Researcher: The target is the ribonuclease P protein component: MSLNKIKKNSDYALVFKHGKYLNLESFTIQYYNKTSTNLHKSTRFGIIASRKVGNSIKRNLAKRRIRALIVSLQSLFQNGYDYILIAKKKVIDMKFDCLSLELSNGLKKIKLIEK

The starting antibody Fv is: VH: DVQLQESGPSLVKPSQTLSLTCSVTGDEIIRYFMSWIRKFPGNRLEYMGYVVYNGYTSYNPSLKSRISITRDTSKNQYYLDLNSVTTEDTATYYCANMQNGYWGQGTLVTVSA VL: DIVLTQSPATLSVTPGNSVSLSCRASQSVGNRLHWYQQKSHESPRLLIKFVSERASGIPSRFSGSGSGTDFTLSINSVETEDFGMYFCQQDYLELDTFGGGTKLEIK

A model of the two together, with the target as the first chain:
């Protein structure tokens, strides 16, 4: 299963400039509600793993684990949003079930903030 | 804690390039987006432009021929270059992550012969 | 460009009284209208985001309202620390713009 990705650099800019964030222990969630705009309203995803996560092997592992988390929790992501998940070092060290619980709780918090 | 700090010369001669640095410490989140804003004498604020972590930039059209905003993510620094300055570019310059309410302290740049 | 017109330019008030500051946009900005405070020799301080959401650490005496093109910042029971400049700002379009400011001063 493939993710609907944020493709344009200018669309990444909108998420960072106009969106909100939630800072967690294993990742940061940037999110932008497109439903109040003239933009395409499908939910899309971006994944960032910086050099703070480690070398290229570790960064690729972090991205792979985050893709799996998004797929497994897809129903908790709100329609009409762009999300960028930014990996921290714990993404590669934590058990997947712990990451899943952390992300699901974070997404529920965002839903409360955005209502 | 997040801290933004502008640095650079306080006096620049007309026709030269004004070059400023914004240094960032603290939370990783603000390193993905940075804006430059200036305040003229008389309290008028002007949004100059921004840069995103991936290098994407957007500039105020009134400055587009003279402005460059860049970054060095390894140093957590952002840069403003404004070419061909005149006395009308005298202002206090700020870097800011406005989405999150973080502003530097500002640096006054005077353009004078 | 979206022009933000703030009124009045100067507002004199006795501490303890309440005031309202106006910001009018030249076109609709939806809910993307934000308010800043700036005291002398300080950086702008974010007060209100998205019309009515107080930023972290902002006292409850500050509130915002409005929609579309007409927006209001209200300060209930002004305190001496509240004197200074107030700016509205929009980020609805690619280019952010600011209002000309309202100076809040002691009467």
């Amino acid at each position: 299963m493939s993710l609907n990705k944020i493709k344009k650099n200018s669309d990444y800019a909108l998420v960072f400039k106009h969106g909100k964030y939630l800072n967690l222990e294993s990742f940061t969630i940037q999110y932008y509600n497109k439903t109040s705009t003239n933009l395409h309203k499908s939910t899309r995803f971006g994944i960032i793993a910086s050099r703070k996560v480690g070398n290229s092997i570790k960064r690729n592992l972090a991205k792979r684990r985050i893709r799996a988390l998004i797929v497994s929790l897809q129903s908790l992501f709100q329609n009409g949003y762009d999300y960028i998940l930014i990996a921290k070092k714990k993404v590669i060290d934590m058990k997947f079930d712990c990451l899943s619980l952390e992300l699901s709780n974070g997404l529920k918090k965002i839903k409360l903030i955005e209502k | 804690d997040v801290q933004l700090q502008e640095s650079g010369p306080s006096l620049v001669k007309p026709s030269q390039t004004l070059s400023l640095t914004c240094s960032v410490t603290g939370d990783e989140i603000i390193r993905y987006f940075m804006s430059w804003i200036r305040k003229f004498p008389g309290n008028r604020l002007e949004y100059m432009g921004y840069v995103v972590y991936n290098g994407y930039t957007s500039y105020n059209p009134s400055l587009k021929s003279r402005i460059s905003i860049t970054r060095d993510t390894s140093k957590n620094q952002y840069y403003l270059d404004l070419n061909s300055v005149t006395t009308e570019d005298t202002a206090t310059y700020y870097c800011a992550n406005m989405q999150n309410g973080y502003w530097g302290q500002g640096t006054l740049v005077t353009v004078s012969a | 460009d979206i022009v933000l017109t703030q009124s009045p330019a100067t507002l004199s008030v006795t501490p303890g009284n309440s005031v309202s500051l106006s910001c009018r946009a030249s076109q609709s900005v939806g809910n993307r209208l934000h308010w800043y405070q700036q005291k002398s020799h300080e950086s702008p301080r974010l007060l209100i985001k998205f019309v009515s959401e107080r930023a972290s650490g902002i006292p409850s005496r500050f509130s915002g309202s409005g929609s579309g093109t007409d927006f209001t910042l209200s300060i209930n029971s002004v305190e001496t620390e509240d004197f200074g400049m107030y700016f509205c700002q929009q980020d609805y379009l690619e280019l952010d713009t600011f209002g000309g400011g309202t100076k809040l001063e002691i009467k």

Modeller: All structures and binding outcomes here are computed predictions, not measurements.

Researcher: Numbering each chain sequentially, what does HC F33L/Q99K with LC E94L do?

Modeller: It is predicted to bind more tightly and becomes the baseline. HC K99 keeps glutamine's hydrogen bond to the target's G19 backbone, adds one to the F16 backbone and lies against K17. LC L94 trades a backbone bond to target K17 for packing against S10 and L14, while HC L33 loses target F16. The pose shifts, and no replacement can be credited alone.

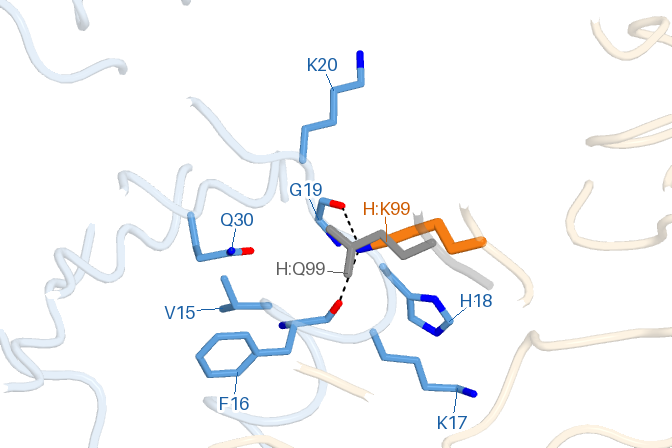
HC Q99K near target F16, K17 and G19, with the old side chain gray, the new one orange and target residues blue. In every panel, a dashed line is a polar contact in that particular model; the text counts only contacts that most of the models share.

Researcher: What about HC I29L/V52I?

Modeller: Predicted affinity increases, so both are kept. HC L29 reaches target T28 as well as Y21, and HC I52 covers target A13 and F16 as valine did. The reshaped hydrophobic side chains may fill the surface more snugly.

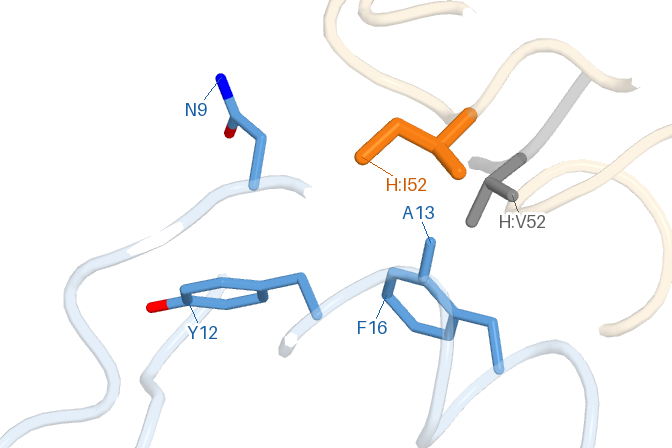
HC V52I beside target A13 and F16.

Researcher: And HC R31G/Y32Q?

Modeller: This variant is predicted to bind better and takes over as the baseline. Glycine removes a positive charge near target K52, plausibly easing repulsion. HC Q32 meets target Y21 instead of tyrosine's partners F16, I48 and I86, and in the shifted pose HC E28 hydrogen-bonds to target Y21 rather than pairing with K52.

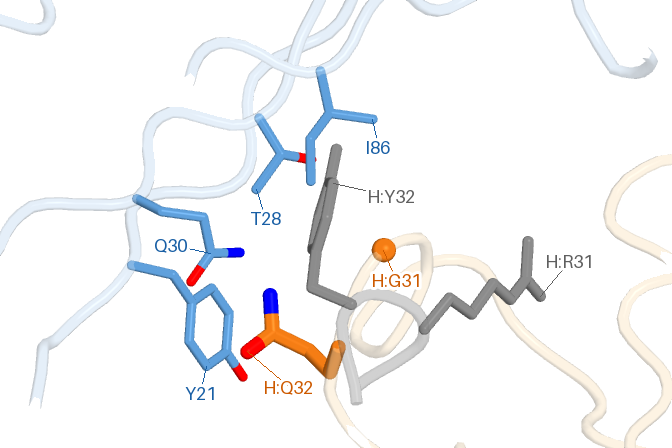
HC R31G/Y32Q near target Y21, Q30 and I86, with the old binder overlaid on the new pose.

Researcher: How does HC Q32I with LC D96Y fare?

Modeller: It is predicted to bind more weakly, so the baseline stands. HC I32 moves from target Y21 to F16 and I86. LC Y96 rests against target K17 but cannot reproduce aspartate's salt bridge, a likely cost.

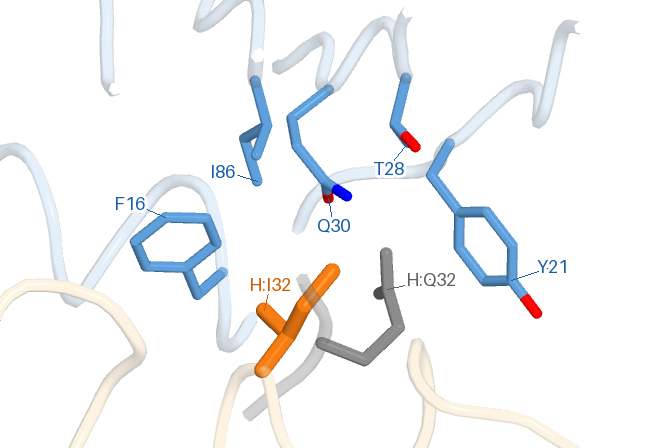
HC Q32I among target F16, Y21 and I86.

Researcher: What happens with LC R32N/L94I?

Modeller: Predicted affinity is about the same, and neither is kept. LC N32 only grazes target H18, where arginine packed, and LC I94 loses leucine's contacts with target S10, L14 and K17. New HC packing in a shifted pose may compensate.

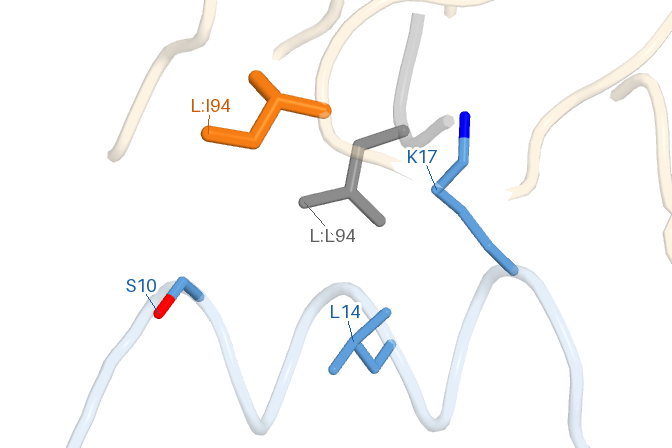
LC L94I with target S10, L14 and K17.

Researcher: And HC L29S/Y56V with LC L93F?

Modeller: That is predicted to bind far worse and is dropped. HC V56 retains target N9 but loses A13, suggesting the ring's reach matters. HC S29 gains a hydrogen bond to target N23 and packing against Y21, though HC E28 and Q32 lose contacts there. LC F93, like leucine, hardly meets target K17.

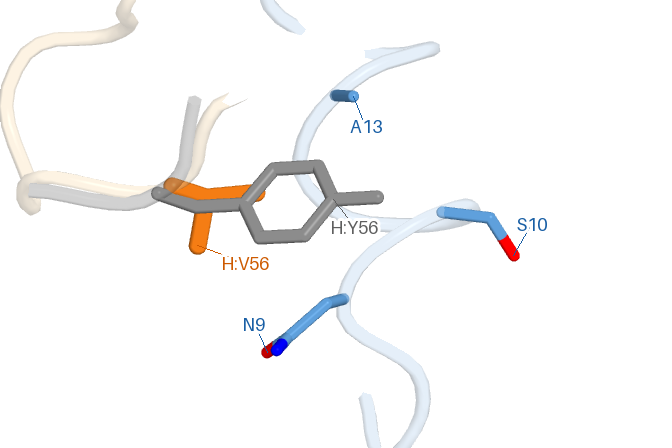
HC Y56V beside target N9, S10 and A13.

Researcher: What does HC E28D/Y53L give?

Modeller: Predicted binding hardly changes, so the baseline stays. HC D28 exchanges a hydrogen bond to target Y21 for a salt bridge with K52. HC L53 loses tyrosine's bond to target S50 but still covers F16, I48 and I86, so hydrophobic packing may matter more than the hydroxyl.

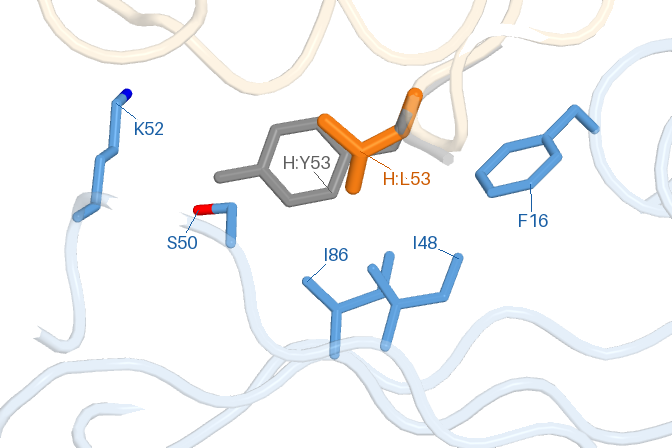
HC Y53L near target F16, I48, S50 and I86.

Researcher: How about HC Y50E/Y56T?

Modeller: Predicted affinity decreases sharply, and both are discarded. HC E50 forms a salt bridge with target K17 and HC T56 still meets target N9, but both tyrosines' packing against target A13 disappears. The charge pair apparently cannot make up for it.

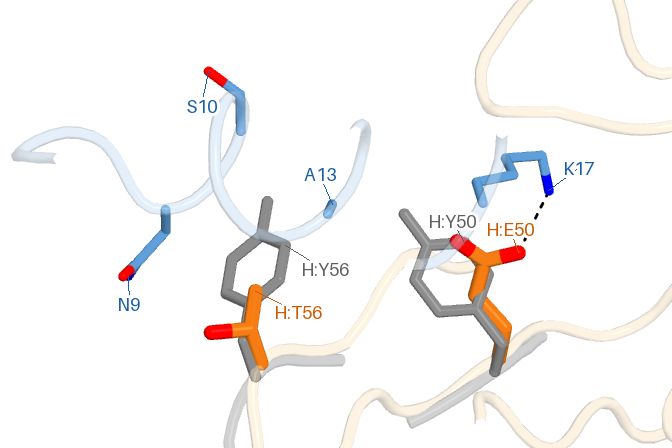
HC Y50E/Y56T with target N9, A13 and K17.

Researcher: And HC T57A/N100D?

Modeller: The variant is predicted to bind more tightly, making it the baseline. Direct contacts do not explain why: before and after, HC position 57 has no stable contact and HC position 100 only brushes target Y21. Elsewhere, HC E28 pairs with target K52 and HC L29 settles against target Y21 and N23, so the effect may be indirect.

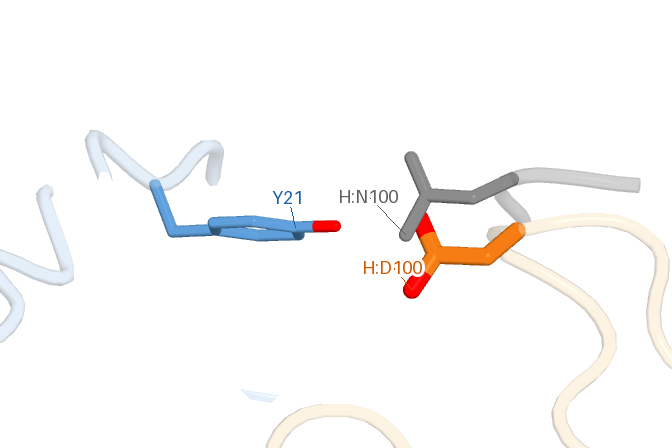
HC N100D near target Y21.

Researcher: What of HC M98L with LC V51A/L93N?

Modeller: Predicted affinity stays level, and none is adopted. The old residues make no lasting target contact, while HC L98 merely skims target K17 and LC N93 target H18.

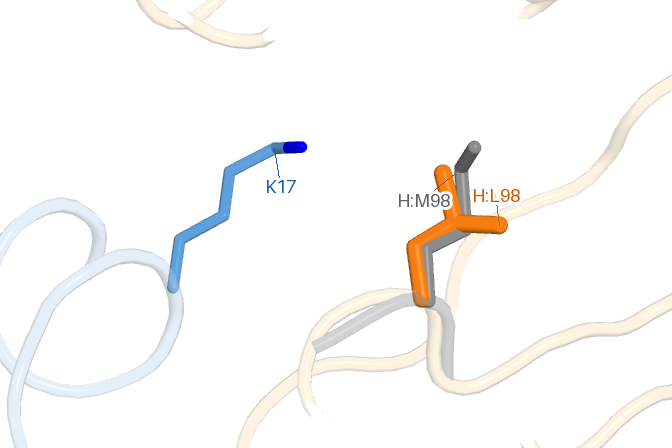
HC M98L near target K17.

Researcher: What follows from HC D27N/L29H with LC D96P?

Modeller: It is predicted to bind much more weakly, leaving the baseline in place. LC P96 loses the salt bridge to target K17, and HC Y47 loses its hydrogen bond to that lysine. HC H29 keeps target Y21 but gives up N23 and T28, while HC N27 gains only a glancing contact. As with LC D96Y, unpairing the lysine probably contributes.

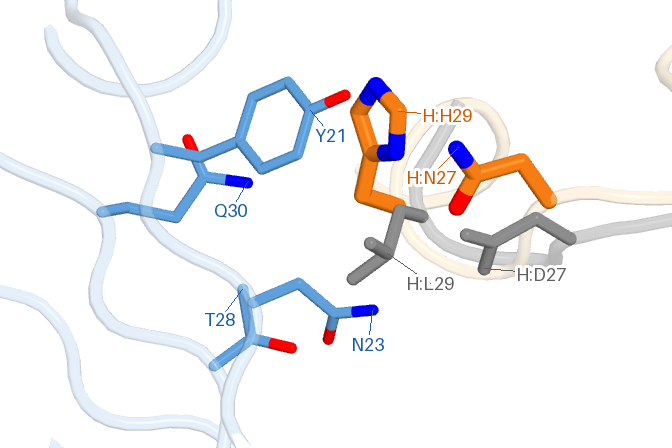
HC D27N/L29H beside target Y21, N23 and T28.

Researcher: And HC E28Y/L33S with LC Y92H?

Modeller: Predicted affinity decreases greatly, so these are set aside. HC Y28 loses the salt bridge to target K52, and small, polar HC S33 scarcely reaches the target's A13, F16 and K17 patch that leucine covered. Either loss could matter. LC H92 gives up only a faint contact with target H18.

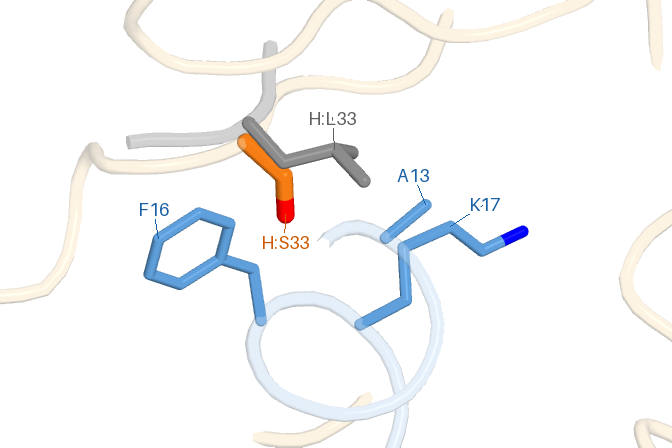
HC L33S facing target A13, F16 and K17.

Researcher: How does HC E28D with LC L93N compare?

Modeller: It is predicted to bind about equally well and is not retained. HC D28 preserves glutamate's salt bridge with target K52, suggesting either acid serves. LC N93 adds just a light touch on target H18.

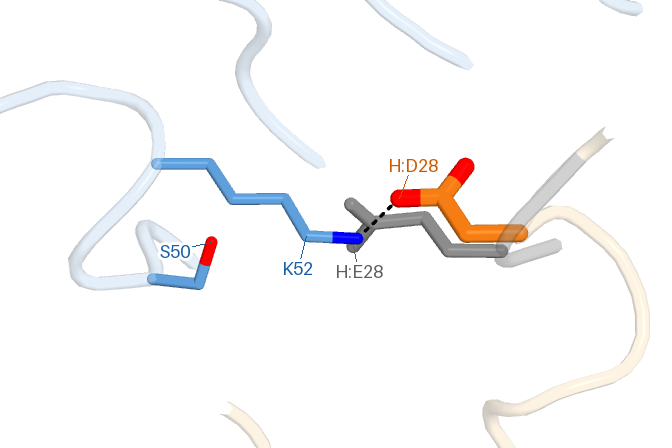
HC E28D near target S50 and K52.

Researcher: What about HC Y50I/N54D?

Modeller: This pair is predicted to bind worse, so the baseline holds. The pose shifts, HC I50 meets target K17 instead of A13, and HC D54 loses asparagine's hydrogen bond to target N9. Both may loosen the hold on this helix.

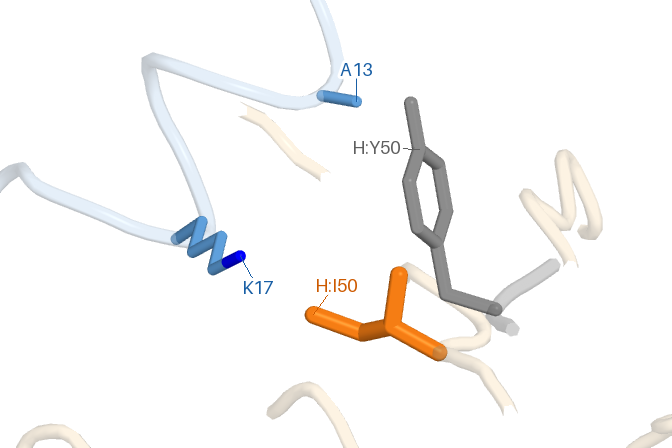
HC Y50I beside target A13 and K17.

Researcher: And HC D27Y with LC R32Y?

Modeller: Predicted affinity is essentially unchanged, and neither is kept. LC Y32 lies against target H18 as arginine did and adds a hydrogen bond to the target's own Y32. HC position 27 remains unengaged, while HC L29 loses target Y21, N23 and T28, perhaps cancelling the gain.

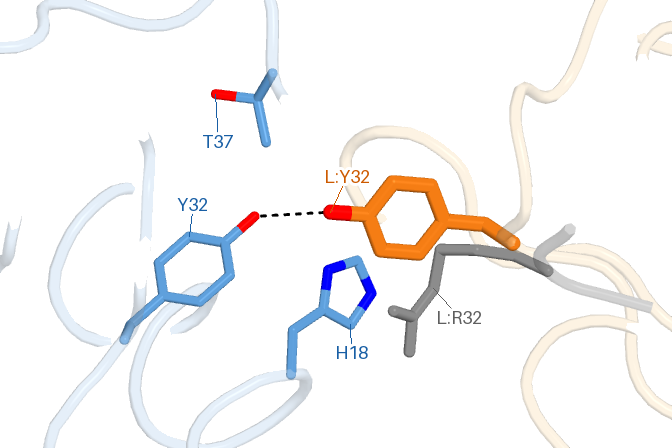
LC R32Y with target H18, Y32 and T37.

Researcher: Which design is best overall?

Modeller: The one carrying HC I29L/R31G/Y32Q/F33L/V52I/T57A/Q99K/N100D and LC E94L, which is predicted to bind far more tightly than the start: VH: DVQLQESGPSLVKPSQTLSLTCSVTGDELIGQLMSWIRKFPGNRLEYMGYVIYNGYASYNPSLKSRISITRDTSKNQYYLDLNSVTTEDTATYYCANMKDGYWGQGTLVTVSA VL: DIVLTQSPATLSVTPGNSVSLSCRASQSVGNRLHWYQQKSHESPRLLIKFVSERASGIPSRFSGSGSGTDFTLSINSVETEDFGMYFCQQDYLLLDTFGGGTKLEIK

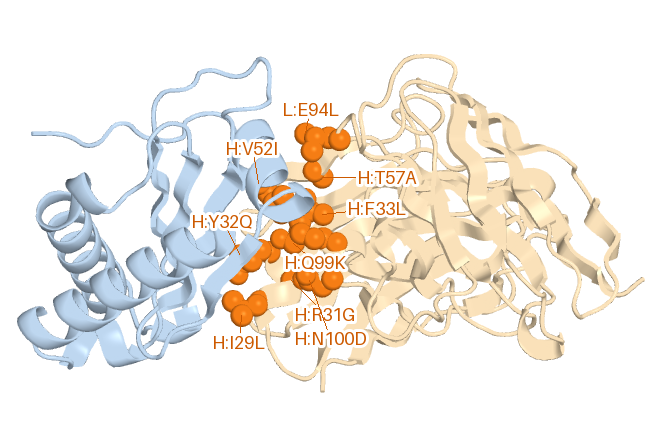
The final complex, with the target pale blue, the binder pale orange and side chains differing from the start as orange spheres.

Researcher: What does this target want from a binder?

Modeller: Replacements come in groups, so individual roles are inferred. The predictions favor covering the target helix from N9 to H18 with aliphatic HC L33, HC I52 and LC L94, and aromatic HC Y50 and Y56. They also favor polar partners there: LC D96 for target K17, HC K99 for the target's F16 and G19 backbone, and HC N54 for target N9.

Beside the helix, they favor HC L29 against target Y21, N23 and T28, and tyrosine or leucine at HC 53 against target F16 and I48. Near target K52, they prefer an acid at HC 28 and no positive charge at HC 31. They argue against removing the LC 96 acid, shrinking HC 33 to serine, or exchanging the HC 50 and 56 rings for smaller side chains, even to gain a salt bridge.